# Side-chain swaps in a minibinder against cyclic pyranopterin monophosphate synthase

Target, bacterial cyclic pyranopterin monophosphate synthase: MSQFSHLTEKGELHMVDVSEKLDTERVAIAKAEVIFPEEIYPQIISQDIPKGDFLACAKVAGILAAKKTPELIPLCHPLPITKIDIEFKFIPEKFAIEVTGKVKTVAKTGVEMEALIATSIAALTIYDMCKSLHKGIKITDIRLIYKSGGKSGELILEEKV

Starting minibinder, 77 residues: GLYEQIEQILEMIIKFDPNADEEDAEYLIREGVKEVLKNNGIDDEEIEEELIKEAMKAFIEMMKENGNEDFTFKSLR

The predicted pose of the binder on its target:
Amino acid sequence: MSQFSHLTEKGELHMVDVSEKLDTERVAIAKAEVIFPEEIYPQIISQDIPKGDFLACAKVAGILAAKKTPELIPLCHPLPITKIDIEFKFIPEKFAIEVTGKVKTVAKTGVEMEALIATSIAALTIYDMCKSLHKGIKITDIRLIYKSGGKSGELILEEKV
Amino acid sequence: GLYEQIEQILEMIIKFDPNADEEDAEYLIREGVKEVLKNNGIDDEEIEEELIKEAMKAFIEMMKENGNEDFTFKSLR
Repeated sequence: MSQFSHLTEKGELHMVDVSEKLDTERVAIAKAEVIFPEEIYPQIISQDIPKGDFLACAKVAGILAAKKTPELIPLCHPLPITKIDIEFKFIPEKFAIEVTGKVKTVAKTGVEMEALIATSIAALTIYDMCKSLHKGIKITDIRLIYKSGGKSGELILEEKV
Repeated sequence: GLYEQIEQILEMIIKFDPNADEEDAEYLIREGVKEVLKNNGIDDEEIEEELIKEAMKAFIEMMKENGNEDFTFKSLR
């Protein structure tokens, strides 16, 4: 526990080191793709799904998951998330939905894991709500595309579209 | 329809975060209702706000049924 909890007599020193950092605005953006078999994609675009509004459910699930990131990723610390945006874009030429998760906080650490978790759980929720139509649905390409804030500054891995 | 879709959102919130404070719950309800309306082609701020308020009232009743008799939203006062 000492490395995790700063349990030496110096656990307070780790807290002091972190408390000396200034809170800054931190942004992270992640993306994923949900790819559908061609034969069911017309139902996906029309949003004619037996389990209901799968995009609204995915958005809510992703927001919930971002708030629960410290419970899911053991080494992540709780952060005061100020905004969570989840957007969906249909990509007909790929029979896909692109999921984009953007998370913002004002904190001493970044929100990359929160963005990745939000995006991943939103994608999984789409899968779960659509899987009765076809078992061949795929989730792919979960990745960070942007972060800003902190000493590292801005990191652009892909252009935001 | 819309009301069933919104009720589904409310059930998700209670199931996954039964101890959500009122600010978190309101945020989730607002985002869920906005997405339901968007996906049904409804772009009307008055309808949106009315449905959000109705959803929040329904959520209070669902929380009472779940044992949380005192739950409420400050924005409905």

All structures and outcomes described here were computed, not measured in the laboratory.

## Step 1: E35S

E35S weakened predicted binding relative to the starting design, the first parent. On the binder's second helix, Glu35 had lain against the target's Ala56, Lys59 and Phe88 and formed a salt bridge with Lys59. Serine reached only Ala56, suggesting that this site needed a longer side chain.

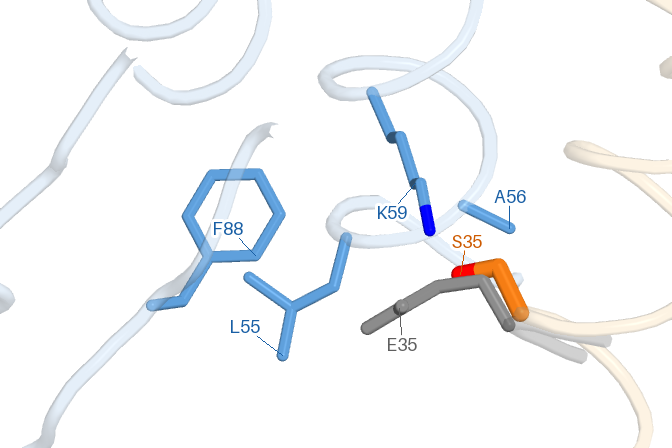
E35S beside target Leu55, Ala56, Lys59 and Phe88, with the old side chain gray, the new one orange and target residues blue. Dashes in these pictures mark polar contacts in a single prediction; the text follows the consensus of the predictions, so the two can differ.

## Step 2: Y27Q+E31D+N39K

Predicted affinity fell sharply with Y27Q+E31D+N39K, and the complex could not be modelled reliably. In the parent's second helix, Tyr27 had touched target Ile63 and hydrogen-bonded to the Ile84 backbone, Glu31 had paired with target Lys59, and Asn39 had hydrogen-bonded to target Asp53. Any of these interactions might have been missed.

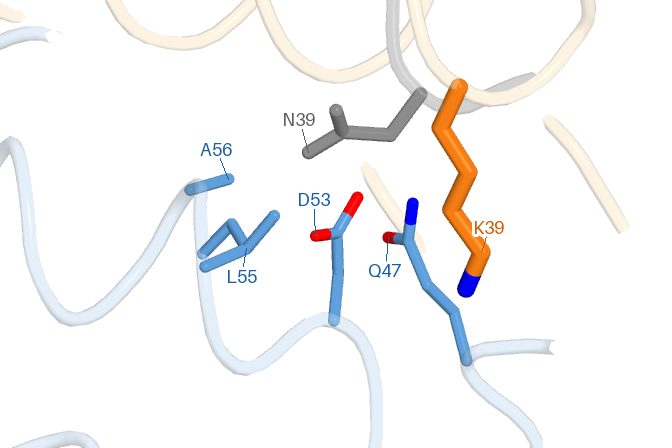
N39K with target Gln47, Asp53, Leu55 and Ala56.

## Step 3: D17N+E31L+E35M

D17N+E31L+E35M made a far poorer predicted binder, with no dependable placement on the target. The binder's loop residue Asp17 had rested against target Lys68, while Glu31 and Glu35 had both formed salt bridges with target Lys59. Leaving that lysine with only nonpolar partners may have been costly, although no swap was isolated.

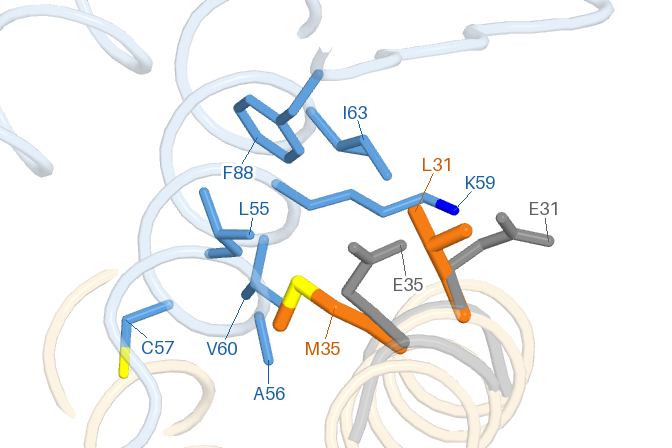
E35M and E31L laid onto the parent's pose, near target Ala56, Lys59, Ile63 and Phe88.

## Step 4: L28A

L28A increased predicted affinity and became the parent. Leu28, in the binder's second helix, had contacted target Ile63 and Leu64, whereas alanine touched only Leu64. The lost contact did not itself explain the gain, but a smaller side chain may have let the binder settle more comfortably against the target helix.

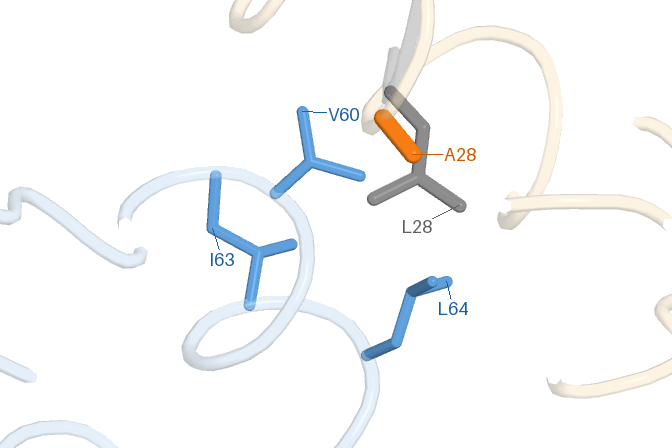
L28A facing target Val60, Ile63 and Leu64.

## Step 5: M12L+F16M+V36I

Predicted binding was stronger with M12L+F16M+V36I, and all three swaps were carried forward. In the binder's first helix, Leu12 preserved methionine's contacts with target Cys57, Val60 and Ala61. Phe16 had touched target Leu64, Ala65 and Lys68; Met16 lay against Ala61 and Leu64, and its backbone hydrogen-bonded to Lys68. In the second helix, Ile36 packed against target Ala56, which valine had only grazed.

Binder Ile13 also gained contact with target Leu64, while Glu31 lost its salt bridge to target Lys59. A better nonpolar fit plausibly outweighed that loss, though the credit belonged to the set.

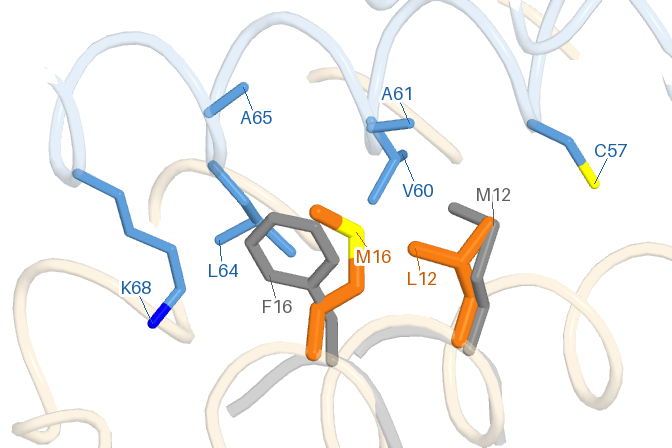
F16M and M12L along target Cys57, Val60, Ala61, Leu64, Ala65 and Lys68.

## Step 6: L12W

L12W was predicted to be harmful. Tryptophan kept the contact with target Cys57 but left Val60 and Ala61, reaching Thr125 and Met129 instead. Its broad ring probably could not occupy the spot that leucine had filled.

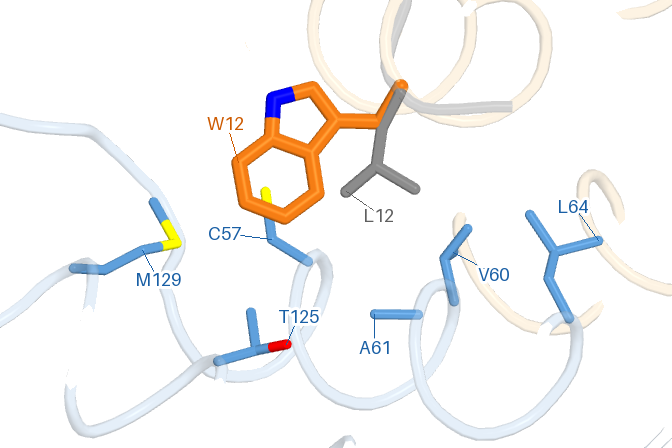
L12W among target Cys57, Val60, Ala61, Thr125 and Met129.

## Step 7: L12R

With L12R, predicted affinity decreased. Arginine retained only target Cys57, giving up Val60 and Ala61 without gaining a salt bridge. A long, charged side chain was apparently a poor substitute for leucine on this nonpolar patch.

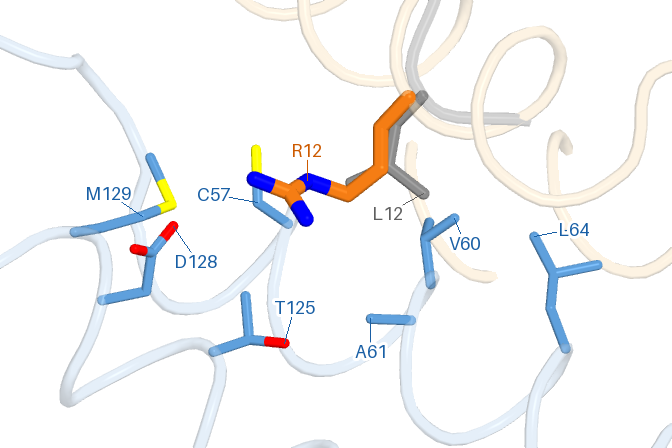
L12R near target Cys57, Val60, Ala61, Asp128 and Met129.

## Step 8: E35Q

E35Q left predicted binding essentially unchanged, so the parent stayed. Like glutamate, glutamine lay against target Leu55, Ala56, Lys59 and Phe88, but a hydrogen bond to Lys59 replaced the salt bridge. Binder Asn39 also gained a hydrogen bond to target Gln47. Taken with the serine result, this suggested that reach and a polar tip mattered more at position 35 than charge.

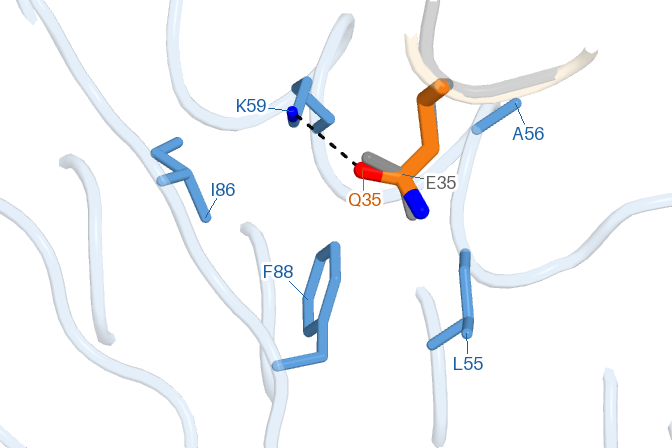
E35Q with target Leu55, Ala56, Lys59 and Phe88.

## Step 9: E35Q+N39D+I47L

E35Q+N39D+I47L gave a better predicted binder, which became the parent. Gln35 again hydrogen-bonded to target Lys59. Binder Asn39 had touched target Gln47 and hydrogen-bonded to Asp53; Asp39 lost that bond and packed against Gln47, Asp53 and Leu55, despite sharing Asp53's negative charge. Position 47, in the binder's third helix, made no lasting target contact as either residue.

Because E35Q alone had been neutral, the gain presumably involved one or both of the other swaps. The contacts did not clearly account for it.

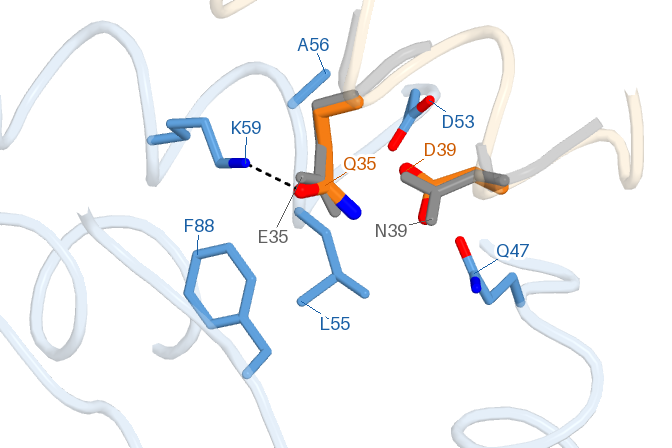
E35Q and N39D beside target Gln47, Asp53, Leu55, Lys59 and Phe88.

## Step 10: M16K+D24E+Q35E

M16K+D24E+Q35E was expected to reduce affinity greatly. Binder Lys16 kept the backbone hydrogen bond to target Lys68 but lost methionine's packing on Ala61 and Leu64. In the second helix, Glu24 touched target Lys67 without the salt bridge that aspartate had made, while Glu35 regained its bridge to target Lys59. The binder shifted, and its Ile13 left target Leu64. Since glutamate and glutamine had earlier been interchangeable at 35, the other swaps were the likelier causes.

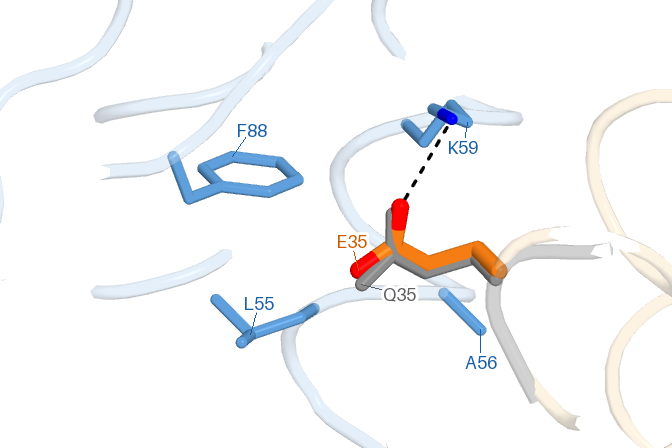
Q35E next to target Leu55, Ala56, Lys59 and Phe88.

## Step 11: G32K

Predicted binding was much weaker with G32K, and no trustworthy pose emerged. Gly32, in the binder's second helix, had just brushed target Ala56 and Val60. Glycine has no side chain, so its light contact probably marked a close approach of the helices, with no room for lysine.

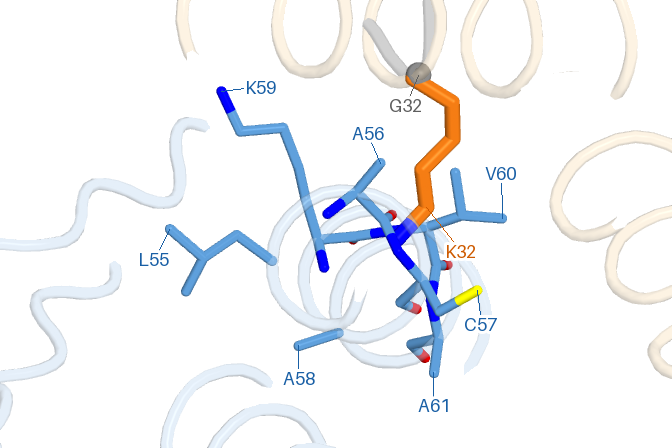
G32K laid onto the parent's pose, near target Ala56, Lys59 and Val60.

## Step 12: D24Y+E31Q+Q35W

D24Y+E31Q+Q35W lowered predicted affinity steeply. Binder Tyr24 traded the salt bridge with target Lys67 for added packing on Ile63 and Leu64 and a hydrogen bond to the Ile63 backbone. Gln31 stayed on target Ile63 and removed a like-charge pairing with Asp85. Trp35 kept glutamine's neighbors but lost the hydrogen bond to target Lys59.

Elsewhere, binder Asp17 and Lys38 gained salt bridges to target Lys67 and Glu87, but Asp39 lost its packing altogether. The new interactions apparently did not repay those displaced.

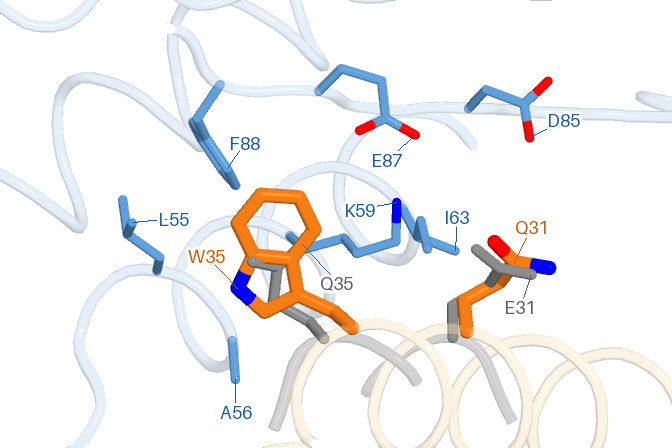
Q35W and E31Q with target Lys59, Ile63, Asp85, Glu87 and Phe88.

## Step 13: L12F+Y27W+Q35E

The L12F+Y27W+Q35E variant was a poorer predicted binder. Binder Trp27 preserved tyrosine's contacts with target Ile63 and Ile84, including the hydrogen bond to the Ile84 backbone, and added Lys83. Glu35 restored the salt bridge to target Lys59. Phe12, however, kept only target Cys57. Its loss of Val60 and Ala61 echoed the tryptophan and arginine variants, making it the likeliest, though unproven, cause.

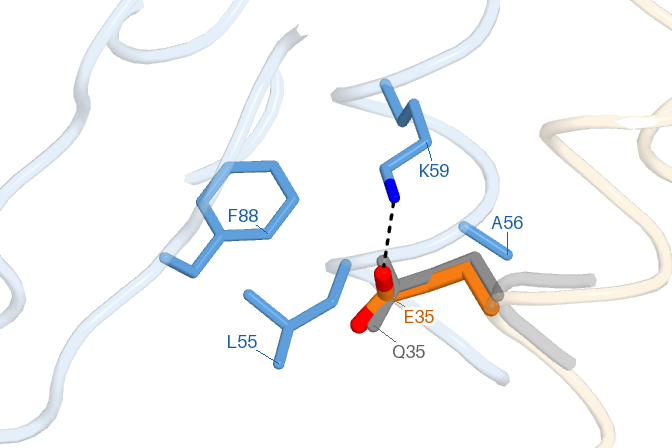
Q35E beside target Leu55, Ala56, Lys59 and Phe88.

## Step 14: E31F

E31F was expected to reduce affinity. Phenylalanine touched target Ile63, as glutamate had, and removed the negative charge near target Asp85, while binder Asp17 gained a salt bridge to target Lys68. These contacts did not explain the decline. An aromatic ring may simply have suited this partly charged surface poorly.

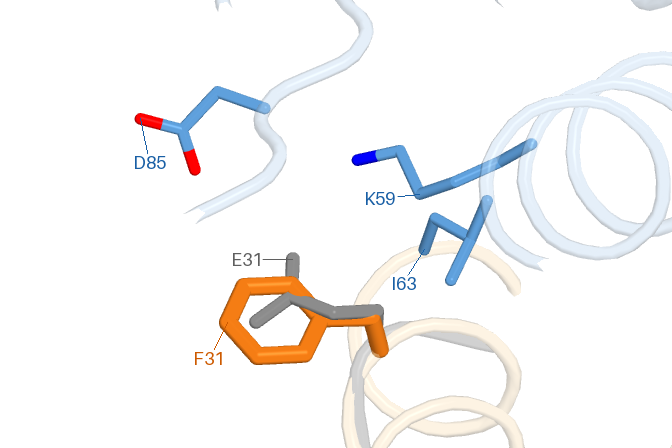
E31F near target Lys59, Ile63 and Asp85.

## Step 15: Q8V+A28L+D39R

Predicted affinity dropped substantially with Q8V+A28L+D39R. In the binder's first helix, Gln8 had hydrogen-bonded to the backbone of target Lys51 and packed against Cys57; valine scarcely reached either. Arg39 hydrogen-bonded to target Gln47 and the Ile45 backbone but left Asp53 and Leu55.

Binder Leu28 pressed against target Val60, Ile63 and Leu64, where alanine had made only light contact. Meanwhile, binder Leu12, Ile13 and Tyr27 lost packing on target Ala61, Leu64 and Ile84, respectively. Leucine may have acted as a wedge, although it was not tested alone here.

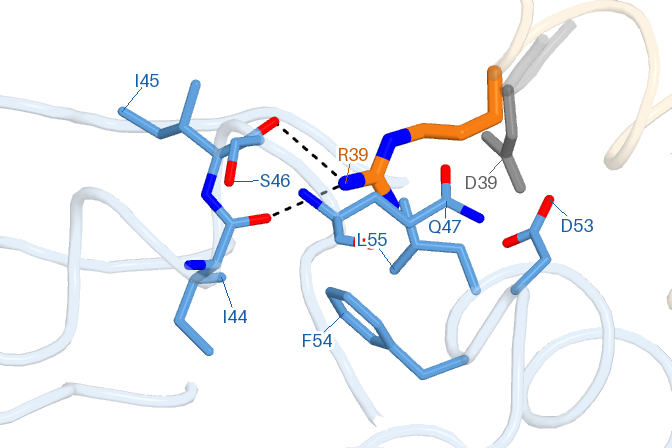
D39R among target Ile45, Gln47, Asp53 and Leu55.

## Step 16: I13L+Y27I+Q35I

I13L+Y27I+Q35I was predicted to be very harmful, and the binder's position became uncertain. In the parent, Ile13 had covered target Val60 and Leu64, while Tyr27 and Gln35 had hydrogen-bonded to target Ile84 and Lys59. Isoleucine side chains can form neither bond, a plausible cost that could not be separated from the change of shape at 13.

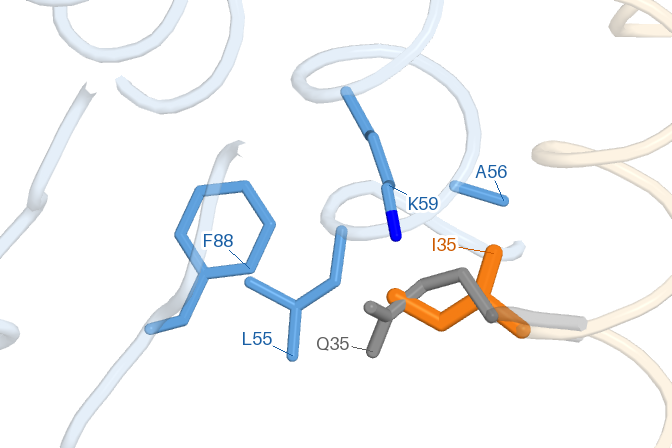
Q35I with target Leu55, Ala56, Lys59 and Phe88.

## Step 17: A28L+E31T+D39G

A28L+E31T+D39G made predicted binding far weaker. Binder Thr31 touched target Lys59 instead of Ile63, and Gly39 gave up aspartate's packing, only skimming target Gln47. Leu28 again lay against target Val60, Ile63 and Leu64, while binder Leu12 lost Ala61 and Ile13 lost both Val60 and Leu64. The recurrence of these first-helix losses supported the idea that bulk at 28 held that helix away.

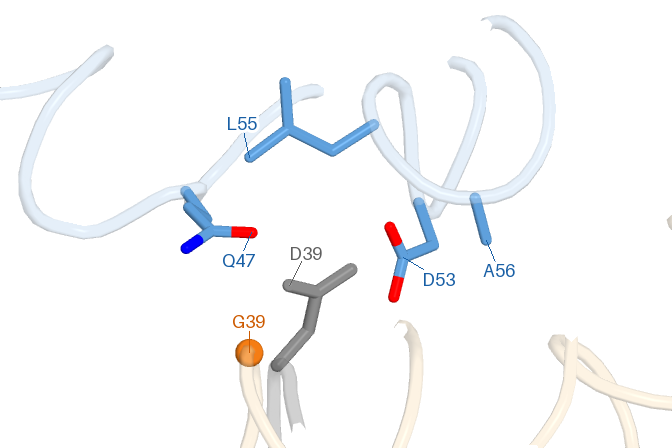
D39G beside target Gln47, Asp53, Leu55 and Ala56.

## The final design

The best design was the parent established in step 9, carrying M12L+F16M+L28A+E35Q+V36I+N39D+I47L. It was a far better predicted binder than the starting design, and its interface was modelled with confidence.

Final sequence: GLYEQIEQILELIIKMDPNADEEDAEYAIREGVKQILKDNGIDDEELEEELIKEAMKAFIEMMKENGNEDFTFKSLR

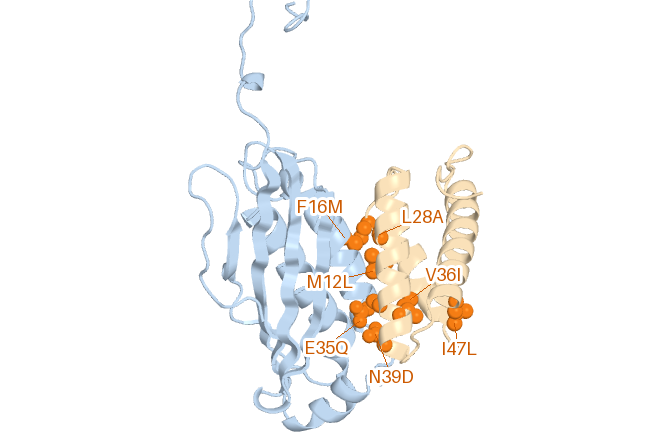
The final complex, with the target pale blue, the binder pale orange and side chains that differ from the start as orange spheres.

## What this target wants from a binder

The predictions favored aliphatic side chains over the target's Ala56, Cys57, Val60, Ala61 and Leu64. Binder Ile9, Leu12, Ile13, Met16 and Ile36 supplied this cover. Position 12 did best with a side chain that reached Val60 and Ala61, and aromatic or charged replacements lost both. Small residues were favored where the helices approached closely: alanine over leucine at 28, and glycine over lysine at 32.

Around that core, the favored design used polar partners. Binder Gln8 and Tyr27 hydrogen-bonded to the target backbone at Lys51 and Ile84, and Asp24 paired with target Lys67, although these positions were changed only in combinations. Position 35 favored glutamine or glutamate, long enough to reach target Phe88 and able to bond with Lys59. Glutamate was preferred to phenylalanine at 31, and aspartate was accommodated at 39, despite nearby target acids.

The predictions argued against shortening 35 to serine, enlarging 28 or 32, and placing rings or charge at 12. Extra contacts around the edge were generally a poor trade when they came with lost packing on the target's central nonpolar patch.